# Fitting a minibinder to a MaoC-like domain

The starting design is a 69-residue minibinder that lays its sheet across the helices of a MaoC-like domain-containing protein from Actinomycetes and pairs up with a target strand.

Target sequence: MRLEAPTITRETLAAFAAASGDGNPVHLDPEAARAAGQPDVFAHGMLSMAWLGRLVTSAFPQARLAGLTVRFTAVTPLGAEPVFTLERVDETSVCLRGELADGTVTVVGRATLHV

Starting binder: NDEDYVIFRFKITTDSGTRYLDFAVDKETGEILGAIKYDEDGNVLKAVNPPLINEEDAVDAEVTDAPIQ

The predicted pose of the binder on its target:
């Protein structure tokens, strides 16, 4: 199963900051992002989590979901077009992945299912 | 209490510490409908359009940091 997220824009990040309450300036102010060692603002890691949440609940009823574990592996930069994928591992687990167009993996995870 | 959204209860571990938050995610759109941030003792620090939390329906999530926080 595959889900294509919209392009990451400054407007995307401003809207996410407002909705999530995460106003960390590294996502909104280019000078703050540069002070943190990035060339420009970048997406909140939790933006990817919202898309992974949508992906798993599109694949399984919420009552089937026992838990979710996720590790961020790279920054999702401004202008990115992230793609999220779900692959069944076995009866009780699925693998989750977020990737950029250049093949960079930004997030890996696993959802566990009730039998 | 509406079934159009799912509550994820996050424990987020980073190099700078552990954060706790709840997200209400729209099942159709992926949009954040509400969020609650907690201190280490479980007290609400910040809330944006906070949903009612039904612990039986919420999904527990653990997020470990790489360098993108």
């Amino acid at each position: 199963m595959r889900l294509e997220a919209p392009t990451i824009t400054r407007e995307t990040l401003a809207a996410f900051a407002a909705a999530s309450g995460d106003g960390n300036p590294v996502h909104l102010d280019p000078e703050a992002a540069r002070a943190a060692g990035q060339p420009d603002v970048f997406a909140h890691g939790m933006l990817s989590m919202a898309w992974l949440g949508r992906l798993v609940t599109s694949a399984f009823p919420q009552a089937r979901l026992a838990g979710l574990t996720v590790r961020f592996t790279a920054v999702t930069p401004l202008g990115a077009e992230p793609v999220f994928t779900l692959e069944r591992v076995d009866e009780t687990s699925v693998c989750l992945r977020g990737e950029l167009a250049d093949g960079t993996v930004t997030v890996v995870g696993r959802a566990t299912l009730h039998v | 209490n509406d079934e159009d959204y799912v509550i994820f209860r996050f424990k987020i571990t980073t190099d700078s510490g552990t954060r706790y938050l709840d997200f209400a995610v729209d099942k159709e759109t992926g949009e954040i409908l509400g969020a609650i941030k907690y201190d280490e003792d479980g007290n609400v620090l910040k809330a944006v359009n906070p949903p009612l939390i039904n612990e039986e329906d919420a999904v527990d999530a653990e997020v470990t940091d790489a360098p993108i926080q």

The binder's fifth strand hydrogen-bonds to the backbone of target Leu68, Val70 and Phe72. Its first two strands cover target Met46, Met49, Ala50 and Gly53, with loops touching the surrounding surface. All structures and binding changes here are computational predictions, not measurements. Each variant is built on, and compared with, the current lead.

## The helical face and the tail

K27M+A66T changes two binder loop residues. Lys27 rests on target Thr57 and hydrogen-bonds to Gln62, while Ala66 touches target Phe72 and Thr73 and pairs with the Phe72 backbone. Predicted binding after these swaps is weaker. Met27 and Thr66 retain some packing but lose the hydrogen bonds, and either loss could be responsible.

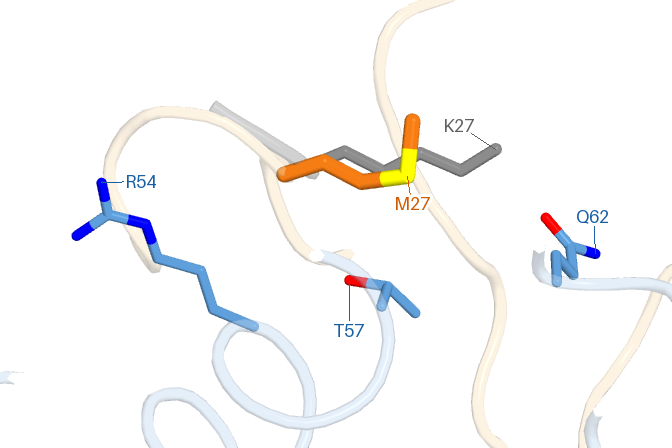
K27M beside target Arg54, Thr57 and Gln62, with the old side chain gray, the new one orange and target residues blue. These views use one predicted model apiece and draw its polar contacts as dashes; only those that persist from model to model count as bonds in the text.

I32V+A66P shortens binder Ile32, a loop residue against target Phe16, Ala19 and Ala50, and again replaces Ala66. The pair reduces predicted affinity. Val32 trades target Ala50 for Ser20, and Pro66 only grazes target Phe72. Proline has no backbone NH to donate, which may explain the lost pairing there.

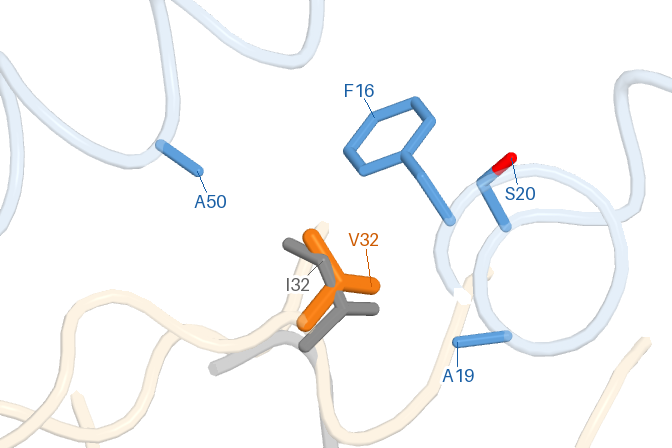
I32V among target Phe16, Ala19, Ser20 and Ala50.

L21I+K27G alters binder Leu21, which lies on target Met46 from the second strand, and removes the Lys27 side chain. Binding drops sharply, per the model. Ile21 scarcely reaches Met46, Gly27 makes no lasting contact, and binder Glu28 loses its backbone hydrogen bond to target Arg54. Glycine may loosen the whole loop.

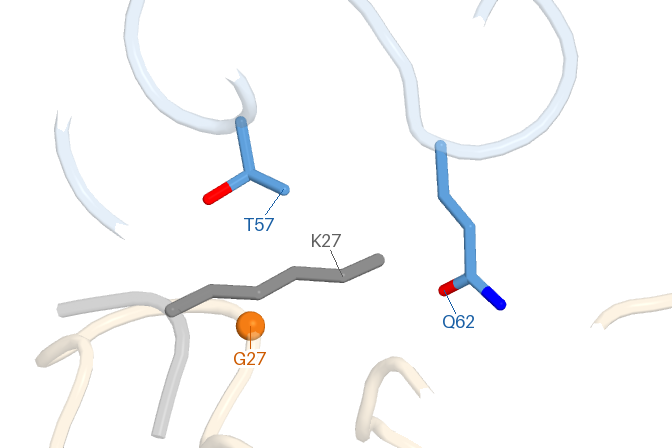
K27G beside target Thr57 and Gln62.

A66P+I68F changes the binder's tail, where Ala66 pairs with target Phe72 and Ile68 covers target Phe72, Ala74 and Val75. Following these swaps, the binder is predicted to bind more weakly. The pairing disappears, and Phe68 merely brushes target Phe42 and Gly45, suggesting an unseated tail.

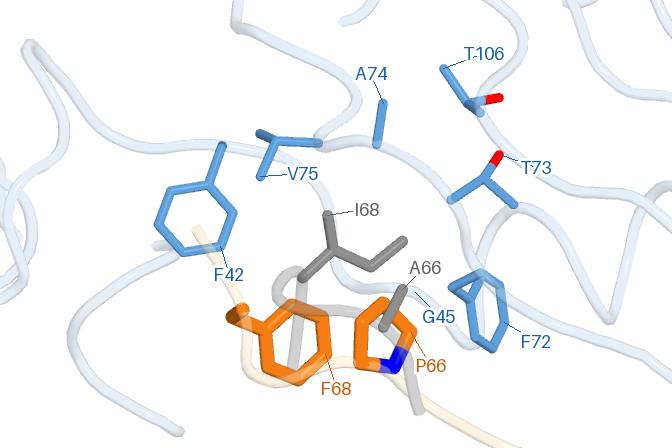
I68F+A66P with target Phe42, Gly45, Phe72, Ala74 and Val75.

L21R+V25I changes the binder's second strand, where Leu21 touches target Met46 and Val25 touches target Ala50. With both in place, the binder plausibly binds better, going by the model, and this becomes the current lead. Ile25 stays on Ala50, Arg21 has no stable partner, and binder Phe23 leaves target Phe16. Isoleucine may fill the space better, but the contacts don't explain the gain.

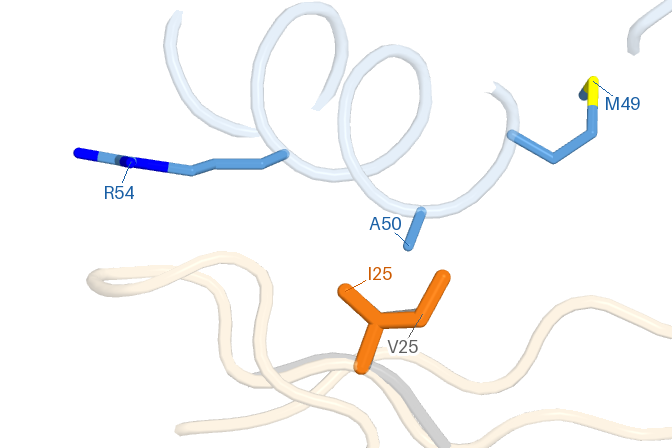
V25I near target Met49, Ala50 and Arg54.

## The paired strand and the patch around target Ser20

N1H+T64G replaces binder Asn1, which grazes target Gln62, and Thr64, which pairs with target Val70 and Phe72. As I read the prediction, this is a loss for binding. His1 makes no lasting contact, and Gly64 pairs only with Val70. Glycine is a poor strand former, so the strand's end may fray.

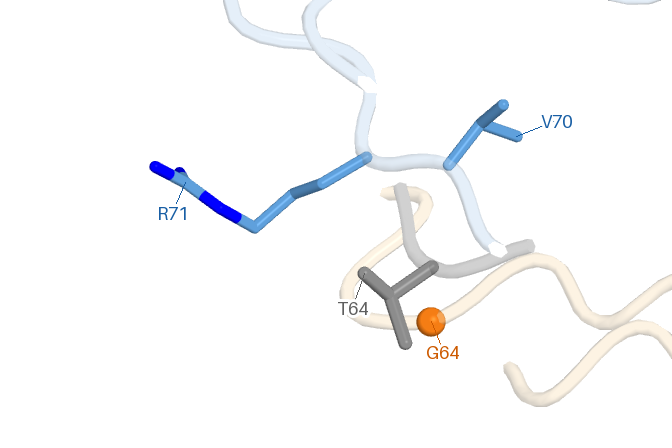
T64G alongside target Val70 and Arg71.

F23M+K37L swaps binder Phe23, a second-strand residue on target Ser20 and Met46, and Lys37, which has no regular partner from the third strand. Computed binding afterward is about the same. Met23 keeps only Met46, while Leu37 brushes target Ser20 and Gly21. Methionine may be hydrophobic enough to stand in for the ring.

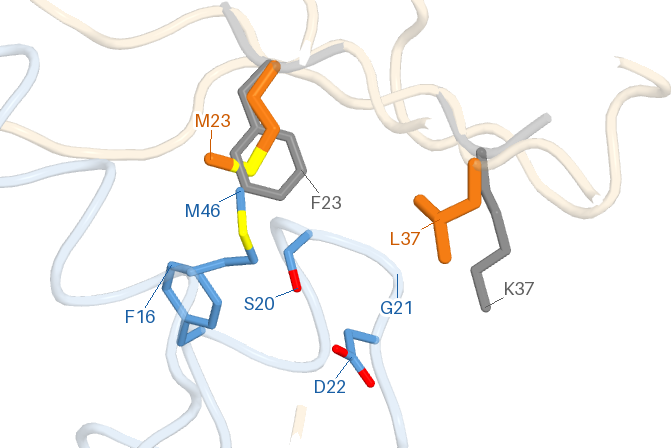
F23M+K37L near target Ser20, Gly21 and Met46.

I32V+A66P returns on the current lead, where binder Ile32 touches target Phe16 and Ala19, and Ala66 touches target Phe72. The pair is roughly neutral for predicted affinity. Both positions keep those contacts. Ala66 already lacks its backbone hydrogen bond in this lead, so proline probably has less to disrupt.

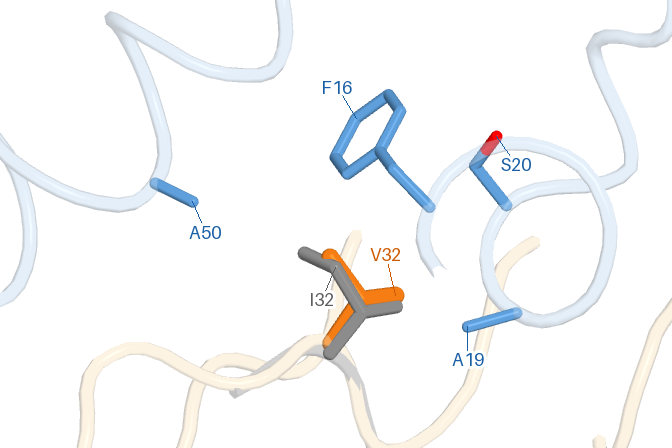
I32V facing target Phe16, Ala19, Ser20 and Ala50.

## The loops and the rim of the interface

G30S+I68L changes binder loop residue Gly30, which skims target Ala50 and Arg54, and Ile68, now only grazing target Gln38 and Val75. Binding rises in the model, making this the current lead. Ser30 nestles against target Ala50, Trp51 and Arg54, and binder Leu68 settles on target Phe42. Both sites gain firmer contact, so either could contribute.

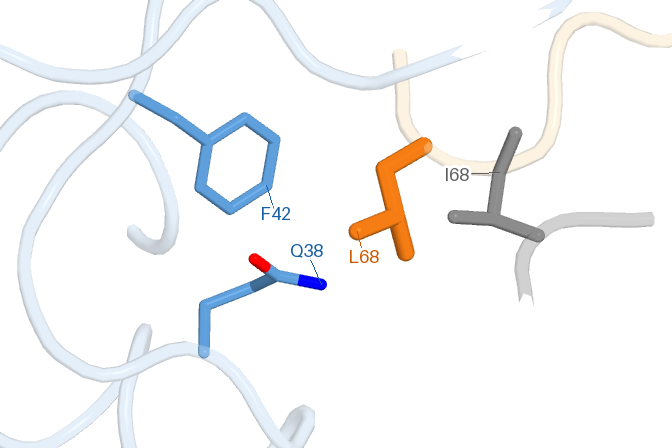
I68L near target Gln38 and Phe42, with the old binder overlaid on the new pose.

D57L+V59I alters binder Asp57, a loop residue with a backbone hydrogen bond to target Gln62, and fifth-strand Val59, which rests on target Leu65. Following the swaps, the binder is expected to bind about as strongly as before. Leu57 loses that bond while Ile59 adds target Gly67, so the effects may cancel.

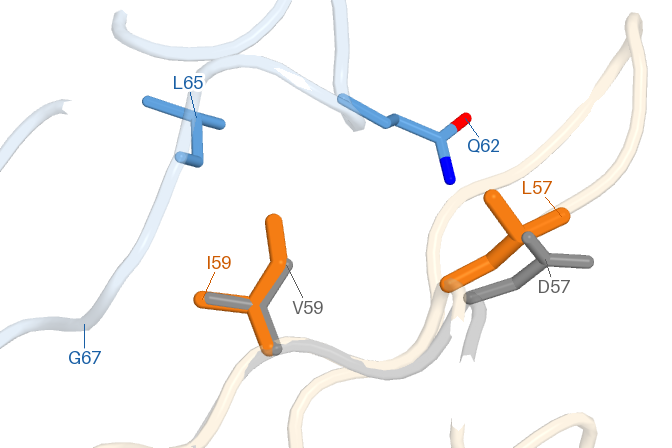
V59I+D57L beside target Gln62, Leu65 and Gly67.

F23M+K37I revisits binder Phe23, on target Ser20 and Met46, and the unengaged Lys37. With these in place, modelled binding is much the same. Met23 gives up Ser20, Ile37 reaches target Gly21, and binder Arg21 forms a salt bridge with target Asp22. These additions may be too peripheral to matter much.

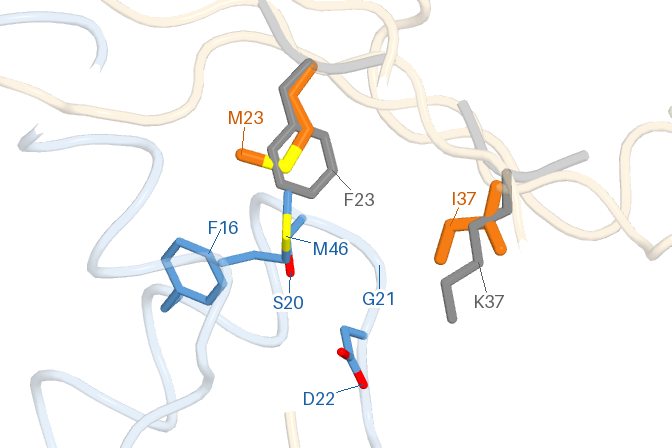
F23M+K37I with target Ser20, Gly21, Asp22 and Met46.

E28A+K37I combines the same Lys37 swap with trimming binder loop residue Glu28, whose backbone bonds to target Arg54. I read the prediction as a non-event for binding. Ala28 keeps that bond, which needs no glutamate side chain. The contact with target Gly21 and the salt bridge reappear without evident benefit.

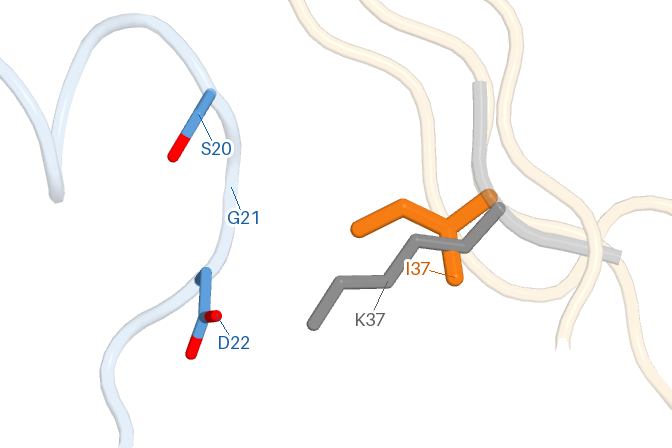
K37I near target Ser20, Gly21 and Asp22.

## The hydrophobic center and its flanks

I32W+V63Y enlarges binder Ile32, on target Phe16 and Ala19, and fifth-strand Val63, on target Phe72. Predicted binding after this pair is far weaker. Both rings reach target Met46, but binder Lys46 and Thr64 lose their hydrogen bonds to target Gly21 and Phe72, respectively. The added bulk probably wedges the interface's edges apart.

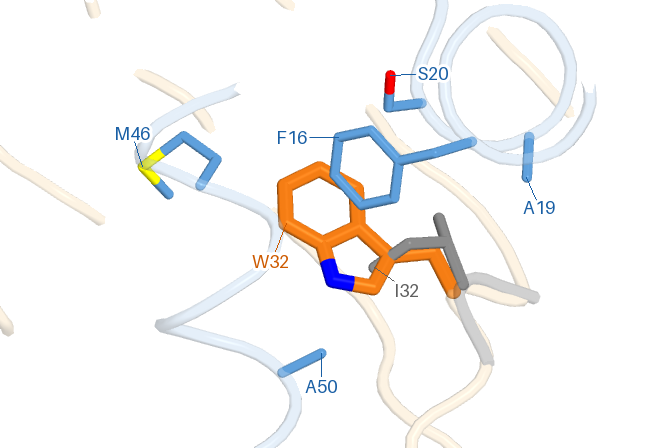
I32W among target Phe16, Ser20, Met46 and Ala50.

E28A+I32V trims binder Glu28, bonded to target Arg54, and Ile32, against target Phe16 and Ala19. The combination is about neutral for computed affinity. Those contacts all survive, and binder Gln69 gains a backbone hydrogen bond to target His27. The smaller side chains seem sufficient here.

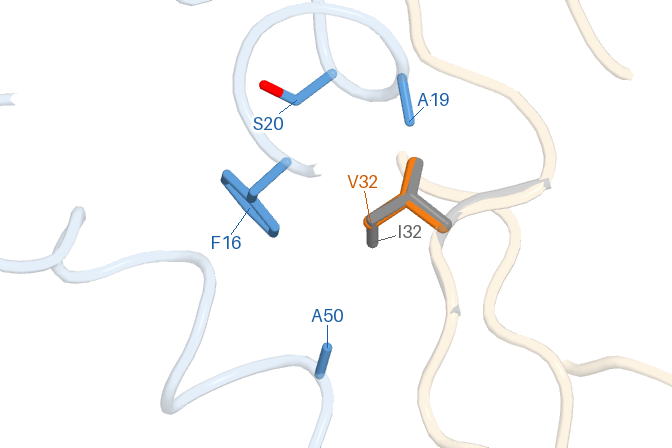
I32V beside target Phe16, Ala19, Ser20 and Ala50.

E28W+S30W replaces binder Glu28 and Ser30, which between them engage target Ala50, Trp51 and Arg54. Binding falls steeply, per the model. Trp28 loses the Arg54 bond, and Trp30 shifts toward target Gly53 and Thr57. Binder Val6 comes off Thr57, and binder Phe8 leaves target Gly53 and Leu68, suggesting that the bulkier loop displaces the first strand.

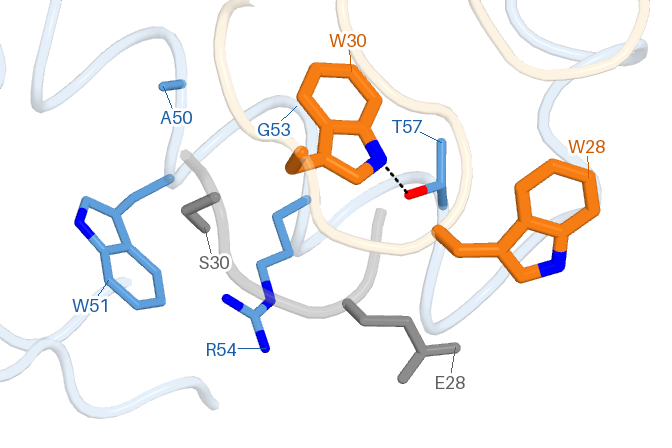
S30W+E28W with target Ala50, Trp51, Gly53, Arg54 and Thr57.

E28A+A66P changes binder Glu28, at target Arg54, and Ala66, on target Phe72. Following these swaps, the binder is predicted to bind more strongly and becomes the current lead. Both contacts persist, binder Leu68 moves from target Phe42 to Phe72 and Thr73, and binder Ile12 regains target Met46. Proline may steady this version of the tail, although neither swap is tested alone and both also appear in neutral variants.

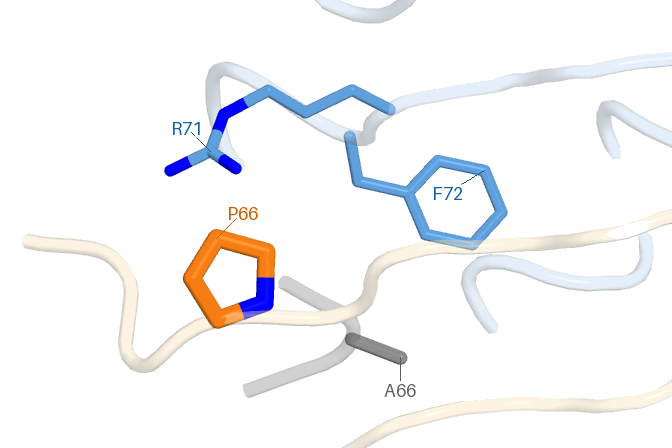
A66P by target Arg71 and Phe72, with the old binder overlaid on the new pose.

I32V+V59I adjusts binder Ile32, on target Phe16 and Ala19, and Val59, on target Leu65. With both in place, the model suggests about the same binding. Each keeps its partners, as suits such conservative swaps, and binder Phe23 touches target Phe16 again.

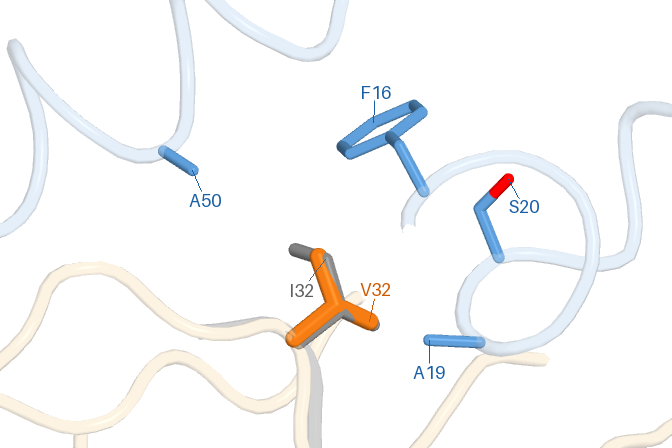
I32V near target Phe16, Ala19, Ser20 and Ala50.

## The interface as a whole

The best design carries L21R+V25I+E28A+G30S+A66P+I68L and is predicted to bind far better than the start.

Final binder: NDEDYVIFRFKITTDSGTRYRDFAIDKATSEILGAIKYDEDGNVLKAVNPPLINEEDAVDAEVTDPPLQ

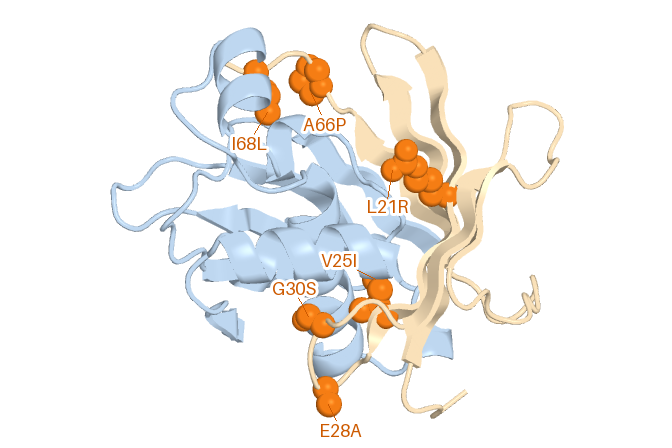
The final complex, with the target pale blue, the binder pale orange and side chains that differ from the start as orange spheres.

The predictions favor a binder strand, here Asp60 to Thr64, paired with target Leu68, Val70 and Phe72. Beside it, hydrophobic binder residues Val6, Phe8, Phe10, Ile12, Phe23 and Ile25 cover the helices, though the first-strand residues are never varied.

In the binder's loops, they favor Lys27 reaching target Gln62, a backbone hydrogen bond from position 28 to target Arg54, a small serine at 30 and a modest aliphatic side chain at 32. Binder Pro66 and Leu68 suit the patch around target Phe72, but proline variants fare worse where position 66 still pairs with the target backbone.

The swaps to avoid, judging from paired changes, are glycine at binder positions 27 and 64, and large aromatics at 28, 30, 32 and 63, where new packing comes with the loss of existing hydrogen bonds.